The target is a glutamate synthase central-N domain-containing protein from Rhabditida, possibly just one domain of it.

Target sequence: MMLSYLQVLKRTTYKGWRTKVIDIVYPTQHDSKGLVPALDRICSEACAAALDGYQVIVLSDRRVCRQLVAISPLLALGAVHQCLLKQQLRMKVAFSMIIYG

Starting nanobody, numbered sequentially along the chain: QVQLQESGGGLVQAGGSLRLSCAASGITVSNNPMAWYRQTPGKQRERIAIIYRYGETNYVDSVKGRFTISRDDAKNTMYLQMNSLIPEDTAVYYCNLLRIGEDYVGQFWGRGTQVTVSS

Computed backbone of the complex, before any changes:
């Protein structure tokens, strides 16, 4: 995990790159049935970001709290990676992760 | 062929409301993420609201609490309810559908509808 993540984001912005932060969390009350919809949302956000001209996608669990649970970062990354490959968008973006917990 | 047709734009006084519609043909609105974008002269087109396949929504901060995206599966139509309009909301509003599937990749766009908010 990069301790200077904000500096990386600022540097990317200065070079005209756009960064999209995607929260990999979903409501705790959804329990086991929240996962598929959350993965679908996360993949849709990533595809939209790639098409909108963002160059960096950040998967973040920063919003984890009592009401929001995180998807496994490995699962979220794998799902987004495969979705972007299938849509022929993978080459348009770089990934980064912010994992707190 | 996939077609998206916006309607409901026009001139409105600040504080007023408008409801935009986006009728889809050739594709089902409930199976795909759909979004509203807007563009002002001299700026890039920006996504302001999105609704995902399973119904989750997201908004940019500038419209949260004032705009509501929704869809009616029976009419194959997406809506944007715009309340408490301000002059800064003046823009061309575009309907967008994101196709995520095996056979087709990309976005579909409507022609846009002008919204003008006067003070």
């Amino acid at each position: 995990m990069m301790l200077s993540y904000l500096q990386v984001l600022k540097r990317t912005t200065y070079k005209g790159w756009r960064t999209k932060v995607i929260d990999i969390v979903y409501p705790t009350q959804h329990d086991s049935k929240g996962l598929v919809p959350a993965l679908d949302r996360i993949c849709s956000e990533a595809c939209a970001a790639a098409l909108d001209g963002y160059q960096v996608i950040v998967l973040s669990d920063r919003r984890v709290c009592r009401q929001l649970v995180a998807i496994s970062p490995l699962l979220a990354l794998g799902a987004v990676h495969q979705c972007l490959l299938k849509q022929q968008l993978r080459m348009k973006v770089a990934f980064s992760m912010i994992i707190y917990g | 062929q996939v077609q998206l047709q916006e309607s409901g734009g026009g001139l409105v006084q600040a504080g007023g409301s408008l409801r935009l519609s986006c009728a889809a043909s050739g594709i089902t609105v409930s199976n795909n993420p759909m979004a509203w974008y807007r563009q002002t002269p001299g700026k890039q087109r920006e996504r302001i609201a999105i609704i995902y396949r399973y119904g989750e929504t997201n908004y940019v901060d500038s419209v949260k609490g004032r705009f509501t995206i929704s869809r009616d599966d029976a009419k194959n139509t997406m809506y944007l309810q715009m309340n408490s309009l301000i002059p800064e909301d003046t823009a061309v509003y575009y309907c967008n559908l994101l196709r995520i599937g095996e056979d087709y990749v990309g976005q579909f766009w409507g022609r846009g509808t002008q919204v003008t908010v006067s003070s």

All structures and binding effects described here are computed estimates that only experiments could confirm.

The first step puts proline in place of the nanobody's Tyr54, in CDR2, and serine in place of Tyr104, in CDR3. The pair is predicted to be very harmful. Tyr54 lies against the target's Pro37 and Asp40, while Tyr104 only grazes the target's Gln87. The variant cannot be placed reliably on the target, so its contacts are unknown. Losing the better-seated ring is a plausible cause, though the two mutations are not separated. The starting design remains the current lead.

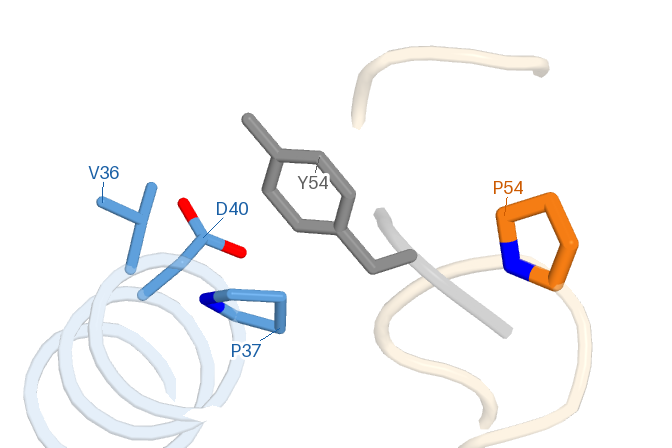
Proline in place of Tyr54, overlaid on the earlier design's pose near the target's Val36, Pro37 and Asp40, with the old side chain gray, the new one orange and target residues blue. Here and below, any dashes link polar atoms that lie close in one sampled model; the description keeps to bonds found in a majority of the models.

Next come threonine in place of Arg53, in CDR2, and isoleucine in place of Val105, in CDR3. This design comes out behind in the prediction. Arg53 rests on the target's Asp40 and forms a salt bridge with it, whereas the short, neutral threonine hardly reaches it. Isoleucine extends valine's contact with the target's Gln87 to Cys47 and Leu51, and the framework's Arg47 gains a salt bridge to the target's Glu45. The loss at position 53 may outweigh these gains, and neither mutation is kept.

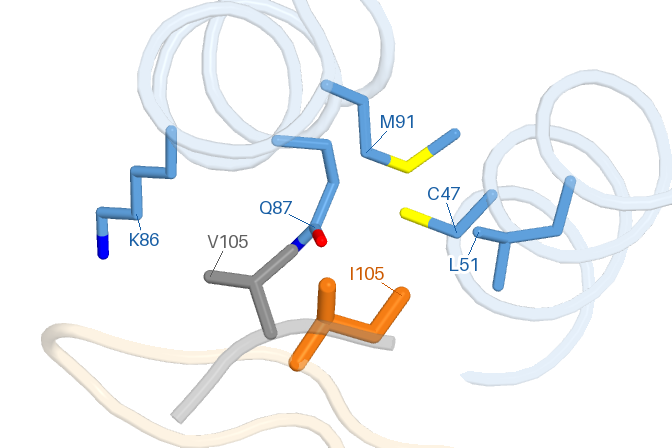
Isoleucine in place of Val105, with the target's Cys47, Leu51 and Gln87.

Isoleucine in place of Val105 returns, now with tyrosine in place of Asp103 in the same loop. The predicted effect is positive. Asp103 has no lasting partner, but the tyrosine lies against the target's Lys86, whose long hydrocarbon stem suits an aromatic ring. Ile105 again reaches the target's nonpolar Cys47 and Leu51, and its backbone and that of Glu102 both hydrogen-bond to Gln87. These gains appear to outweigh the loss of Tyr52's hydrogen bond to the target's Glu45 and of Ile100's contact with Gln87. Both mutations enter the current lead, with the credit undivided.

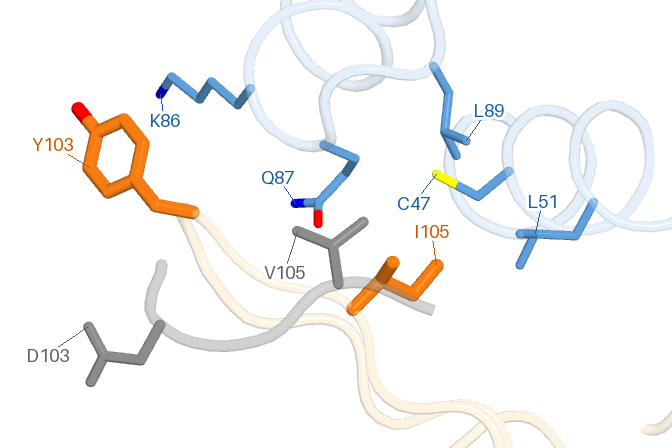
Isoleucine in place of Val105 and tyrosine in place of Asp103, with the target's Cys47, Leu51, Lys86 and Gln87.

With glutamine in place of Asn58, in CDR2, and threonine in place of Gly106, in CDR3, the nanobody is more likely to bind, by the model. Asparagine just brushes the target's Glu45, while glutamine, one carbon longer, hydrogen-bonds to it. Position 106 has no steady partner before or after. Two salt bridges disappear, from Arg53 to the target's Asp40 and from Glu102 to its Lys86. The new hydrogen bond is the visible gain, but threonine could also contribute by restraining the loop. Both mutations are carried forward.

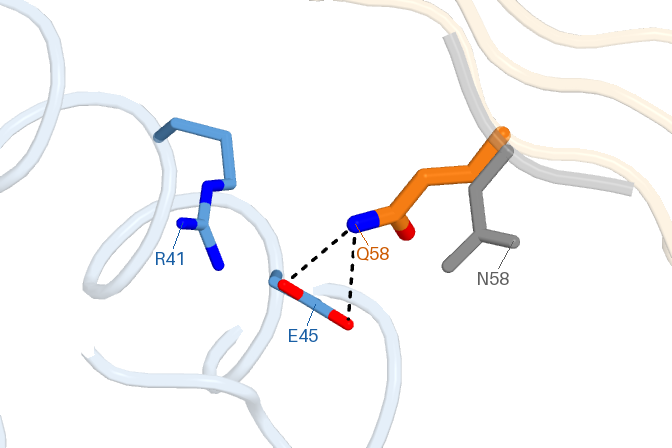
Glutamine in place of Asn58, with the target's Arg41 and Glu45.

The following step tests lysine in place of Tyr54 alone. It comes out far behind in the prediction, and the model finds no dependable binding arrangement. A positive charge might seem a good match for the target's Asp40, but a flexible lysine lacks the flat face that tyrosine presents to Pro37 and Asp40. This result points to Tyr54 as an anchor, and the tyrosine stays.

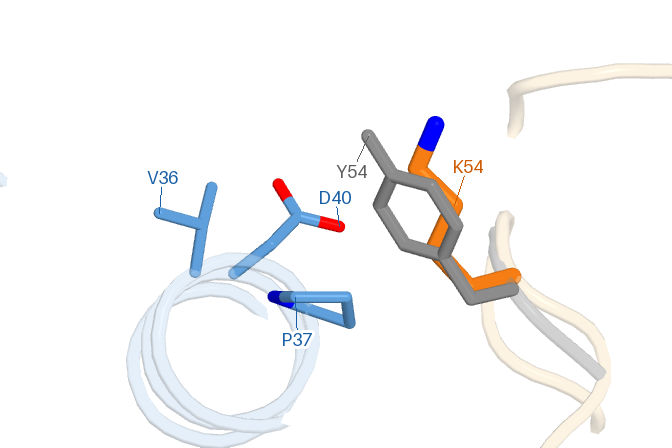
Lysine in place of Tyr54, with the target's Val36, Pro37 and Asp40.

Glutamine in place of Glu56, in CDR2, together with threonine in place of Gly101, in CDR3, is predicted to be harmless, with no real gain. Glu56 lies along the target's Arg41 and pairs with its charge. Glutamine keeps the packing and trades the salt bridge for a hydrogen bond to the backbone of the target's Pro37, which may compensate. Position 101 bonds to the target's Gln87 through its backbone, as threonine still does. The current lead is unchanged.

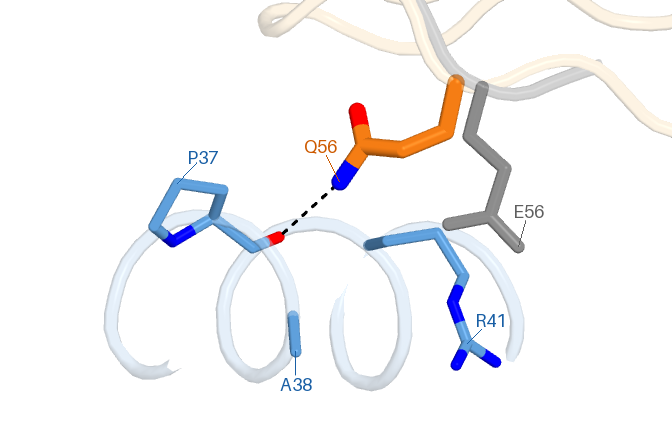
Glutamine in place of Glu56, with the target's Pro37, Ala38 and Arg41.

For tyrosine in place of Gln58 and tryptophan in place of Ile105, the predicted effect is strongly negative. The current lead uses these positions for a hydrogen bond to the target's Glu45 and for packing against Cys47, Leu51 and Gln87. The variant has no trustworthy pose. Either large ring may be too bulky for its site, and both are dropped.

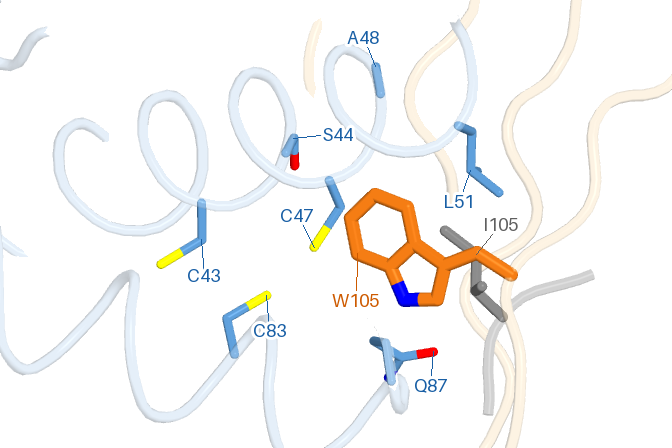
Tryptophan in place of Ile105, with the target's Cys47, Ala48, Leu51 and Gln87.

Lysine in place of Tyr103 and leucine in place of Ile105 leave the design about level in the prediction. Leucine reproduces isoleucine's contacts with the target's Cys47, Leu51 and Gln87, backbone hydrogen bond included, as suits a side chain of equal size. In this comparison, both tyrosine and lysine at 103 merely skim the target's Lys86, Gln87 and Gln88, so the ring's contact there seems marginal. Tyr104 loses a backbone hydrogen bond to Gln87 at no evident net cost. The current lead stands.

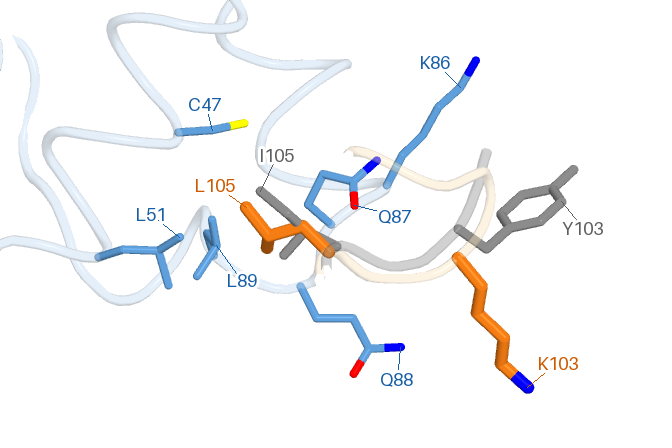
Leucine in place of Ile105 and lysine in place of Tyr103, with the target's Cys47, Leu51, Lys86 and Gln87.

Two neighbors in CDR3 change next, with tyrosine in place of Ile100 and serine in place of Gly101. The result is less likely to bind, by the model. Tyrosine keeps isoleucine's packing on the target's Ser44 and adds a hydrogen bond to it, but position 101 loses its backbone bond to the target's Gln87. Since threonine preserved that bond earlier, the bulky ring next door may be shifting the loop. The pair is set aside.

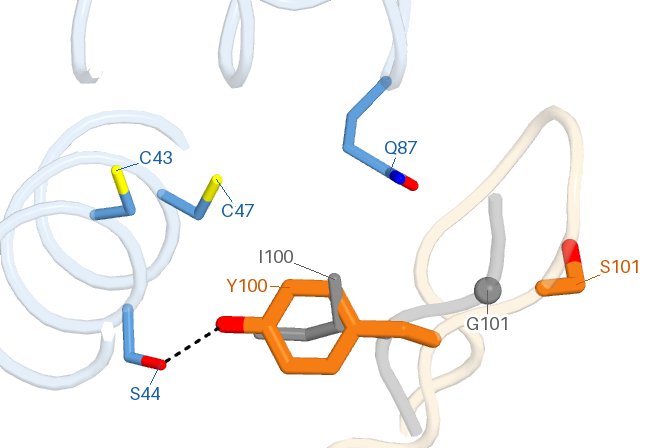
Tyrosine in place of Ile100 and serine in place of Gly101, with the target's Ser44, Cys47 and Gln87.

Glycine in place of Glu56 is predicted to be harmful. Without a side chain, this position loses both the packing and the salt bridge with the target's Arg41, and nothing replaces them. That probably accounts for the decline, and Glu56 is retained.

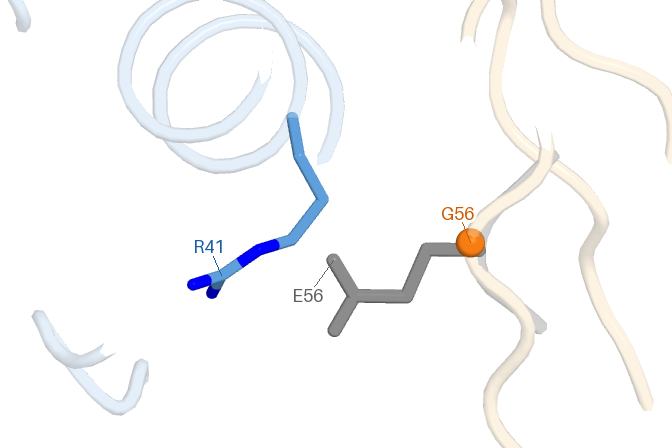
Glycine in place of Glu56, with the target's Arg41.

A step with histidine in place of Tyr54 and phenylalanine in place of Leu98, in CDR3, falls far behind in the prediction. Histidine still meets the target's Pro37 and Asp40, and phenylalanine still meets its Ala48. Arg53 exchanges its packing on Asp40 for a salt bridge. Such similar contacts do not explain so large a drop, though a smaller ring at 54 or a bulkier one at 98 could fit less well. Neither is adopted.

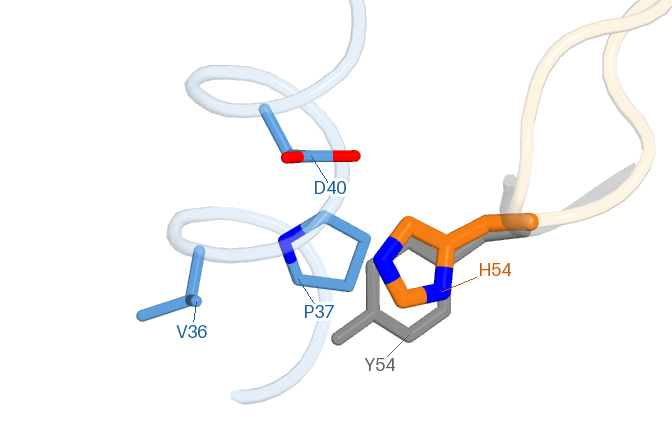
Histidine in place of Tyr54, with the target's Val36, Pro37 and Asp40.

Glutamine in place of Tyr104 is predicted to be helpful. Both residues hydrogen-bond to the target's Gln87 through the backbone, so the ring is not needed for that contact. The visible change is next door, where Ile105 now also reaches the target's Leu89. A slimmer side chain at 104 may let the loop settle closer to this nonpolar patch. Gln104 joins the current lead.

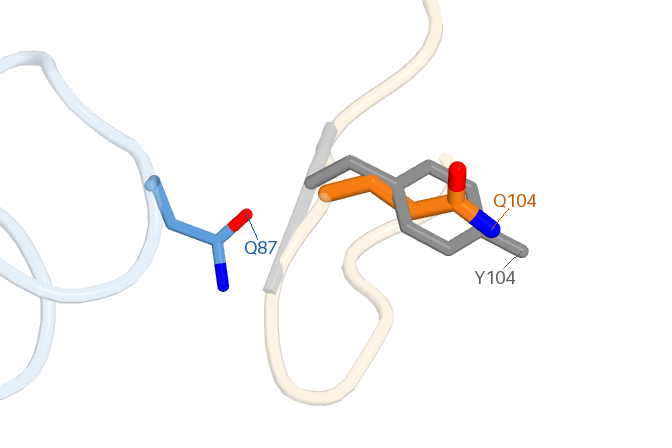
Glutamine in place of Tyr104, with the target's Gln87.

With asparagine in place of Tyr54 and serine in place of Leu98, the design is much less likely to bind, by the model. Small polar groups replace the ring on the target's Pro37 and Asp40 and the leucine on its Ala48, and no convincing complex emerges. Lost nonpolar surface at either site could be responsible. The current lead keeps both residues.

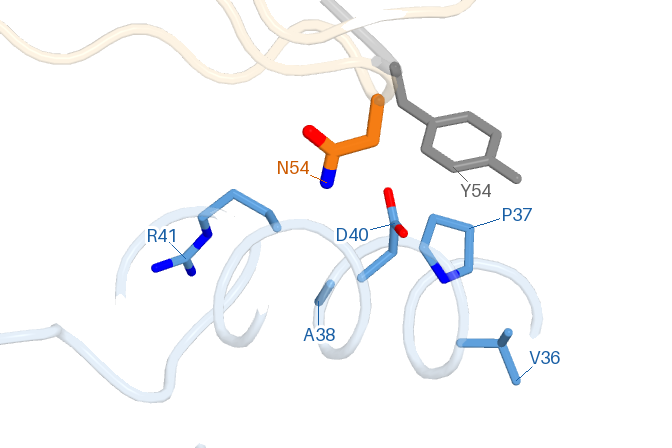
Asparagine in place of Tyr54, with the target's Pro37, Asp40 and Arg41.

Serine in place of Ile50, in CDR2, has an essentially neutral predicted effect. Neither side chain touches the target consistently, but there are shifts elsewhere. The nanobody's Pro33 meets the target's Ser44, and Ile105 loses Leu89. The nanobody's Arg47 gives up both a salt bridge to the target's Asp52 and an unfavorable approach to its Lys20. These changes may roughly cancel, and Ile50 stays.

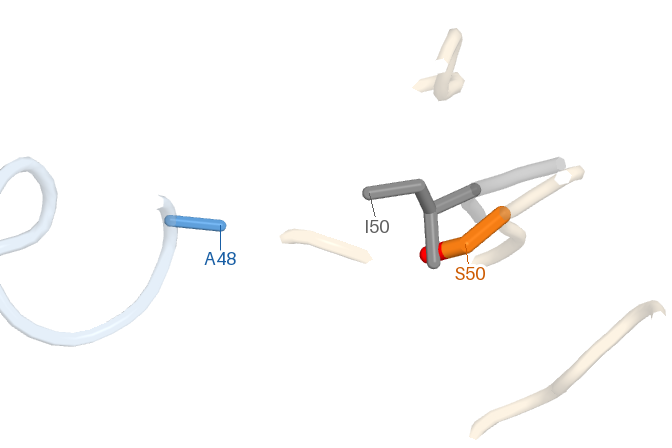
Serine in place of Ile50, with the target's Ala48.

Tryptophan in place of Tyr52 and arginine in place of Tyr54, both in CDR2, are together predicted to be very harmful. Tryptophan covers the same target residues as tyrosine: Arg41, Ser44 and Glu45. Arginine touches the target's Pro37 but loses Asp40, despite their opposite charges. Glu56 also stops packing on Arg41, and Ile105 on Leu89. Position 54 is the likelier culprit given its history, although tryptophan is not tested alone. Both are discarded.

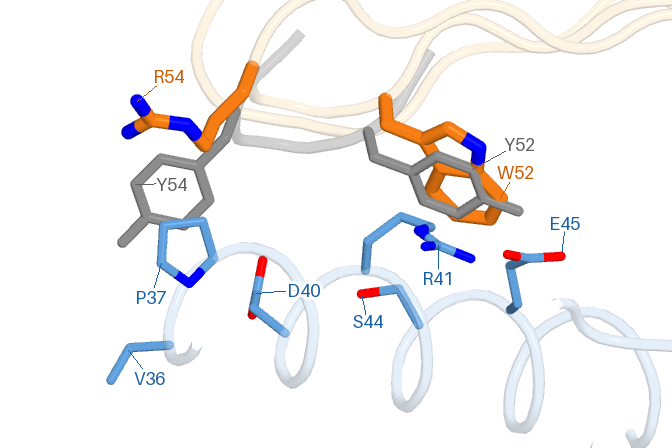
Tryptophan in place of Tyr52 and arginine in place of Tyr54, with the target's Pro37, Asp40, Arg41, Ser44 and Glu45.

On its own, leucine in place of Tyr52 comes out behind in the prediction. It holds the target's Arg41 but no longer spans Ser44 and Glu45. Gln58 gains packing on Glu45, while Ile105 loses Leu89. This stretch of target helix seems to need a broader side chain than leucine, so Tyr52 remains.

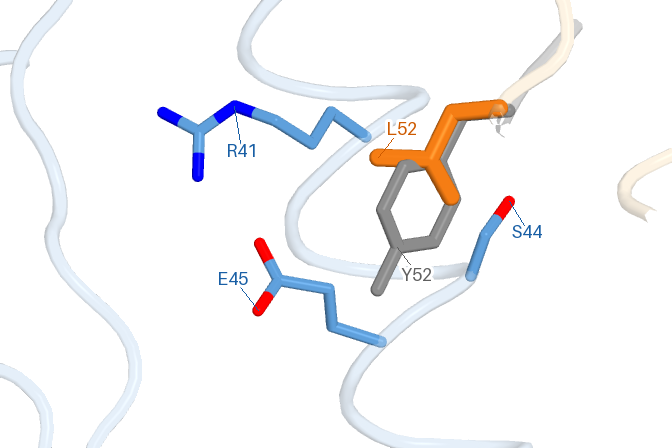
Leucine in place of Tyr52, with the target's Arg41, Ser44 and Glu45.

Arginine in place of Tyr54 appears again, paired with glycine in place of Glu102, in CDR3. The predicted effect is sharply negative. Arginine once more reaches the target's Pro37 without Asp40, and glycine loses the backbone hydrogen bond to the target's Gln87, perhaps because the loop becomes more flexible. Both ends of the interface give something up, and the current lead is kept.

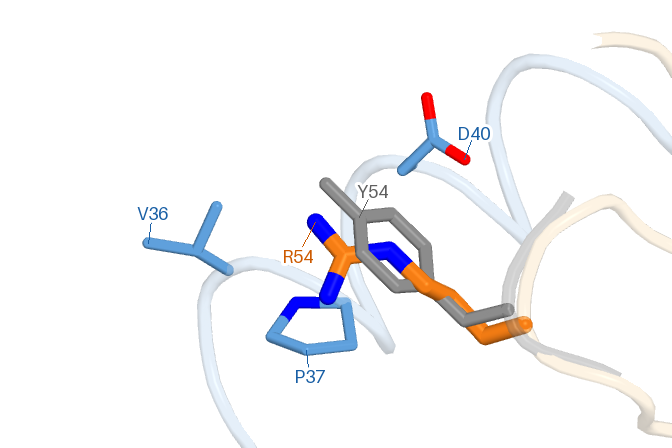
Arginine in place of Tyr54, with the target's Val36, Pro37 and Asp40.

Asparagine in place of Glu56 makes binding less likely, by the model. It still rests on the target's Arg41 but cannot form the salt bridge. It also lacks the hydrogen bond to the target's Pro37 that the longer glutamine made, which suggests that packing alone is not enough here. Glu56 stays.

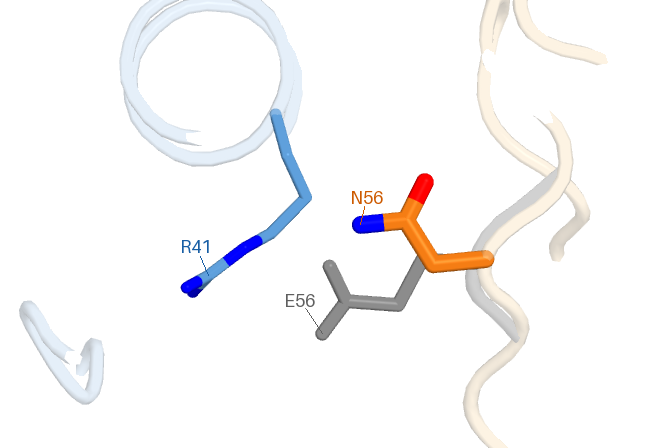
Asparagine in place of Glu56, with the target's Arg41.

Glycine in place of Arg53 and leucine in place of Ile100 come out far behind in the prediction. Glycine scarcely meets the target's Asp40, against which arginine packs, while leucine keeps the contact with its Ser44. In CDR3, Glu102 loses its backbone bond to the target's Gln87 and Tyr103 leaves Lys86. The missing arginine, the altered branching at 100 or both may be responsible, and neither mutation is kept.

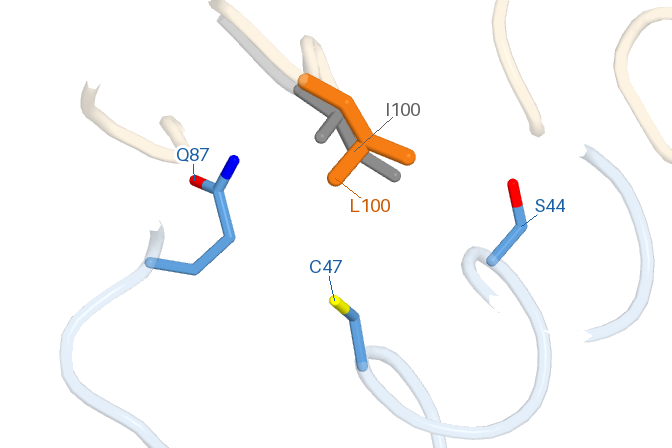
Leucine in place of Ile100, with the target's Ser44, Cys47 and Gln87.

The best design overall is the current lead, which carries Gln58, Tyr103, Gln104, Ile105 and Thr106. It comes out far ahead of the starting nanobody in the prediction, with a confidently modelled interface.

Final sequence: QVQLQESGGGLVQAGGSLRLSCAASGITVSNNPMAWYRQTPGKQRERIAIIYRYGETQYVDSVKGRFTISRDDAKNTMYLQMNSLIPEDTAVYYCNLLRIGEYQITQFWGRGTQVTVSS

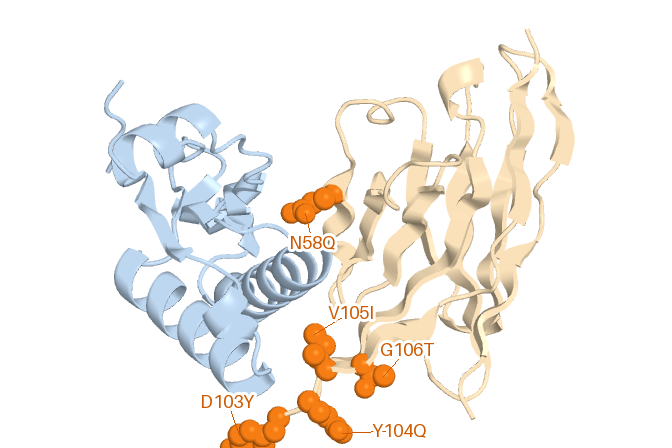
The whole final complex, with the target pale blue, the nanobody pale orange and side chains that differ from the start as orange spheres.

Against this target, the predictions favor a CDR2 that covers the helix from Pro37 to Glu45. Tyr54 has the strongest support, since every design lacking it falls far behind, although only lysine is tested alone. The nanobody also does best with a broad aromatic at 52, arginine at 53 against the target's Asp40, and glutamine at 58 reaching Glu45. Position 56 favors a long polar side chain beside the target's Arg41, either glutamate or apparently glutamine, over glycine or asparagine.

In CDR3, the predictions favor backbone hydrogen bonds to the target's Gln87 from positions 101, 102, 104 and 105. Isoleucine or leucine suits position 105 against the target's Cys47 and Leu51, glutamine is preferred to tyrosine at 104, and 103 seems tolerant. Leu98 and Ile100 are best retained over the target's Ala48 and Ser44, while the framework's Tyr37 and Arg47 meet its Asp52 in the final model. The main things to avoid are trading Tyr54 for a positive charge and shortening the CDR2 side chains that reach the helix. Large rings at 58, 98, 100 or 105 also deserve caution, though that evidence comes only from paired mutations.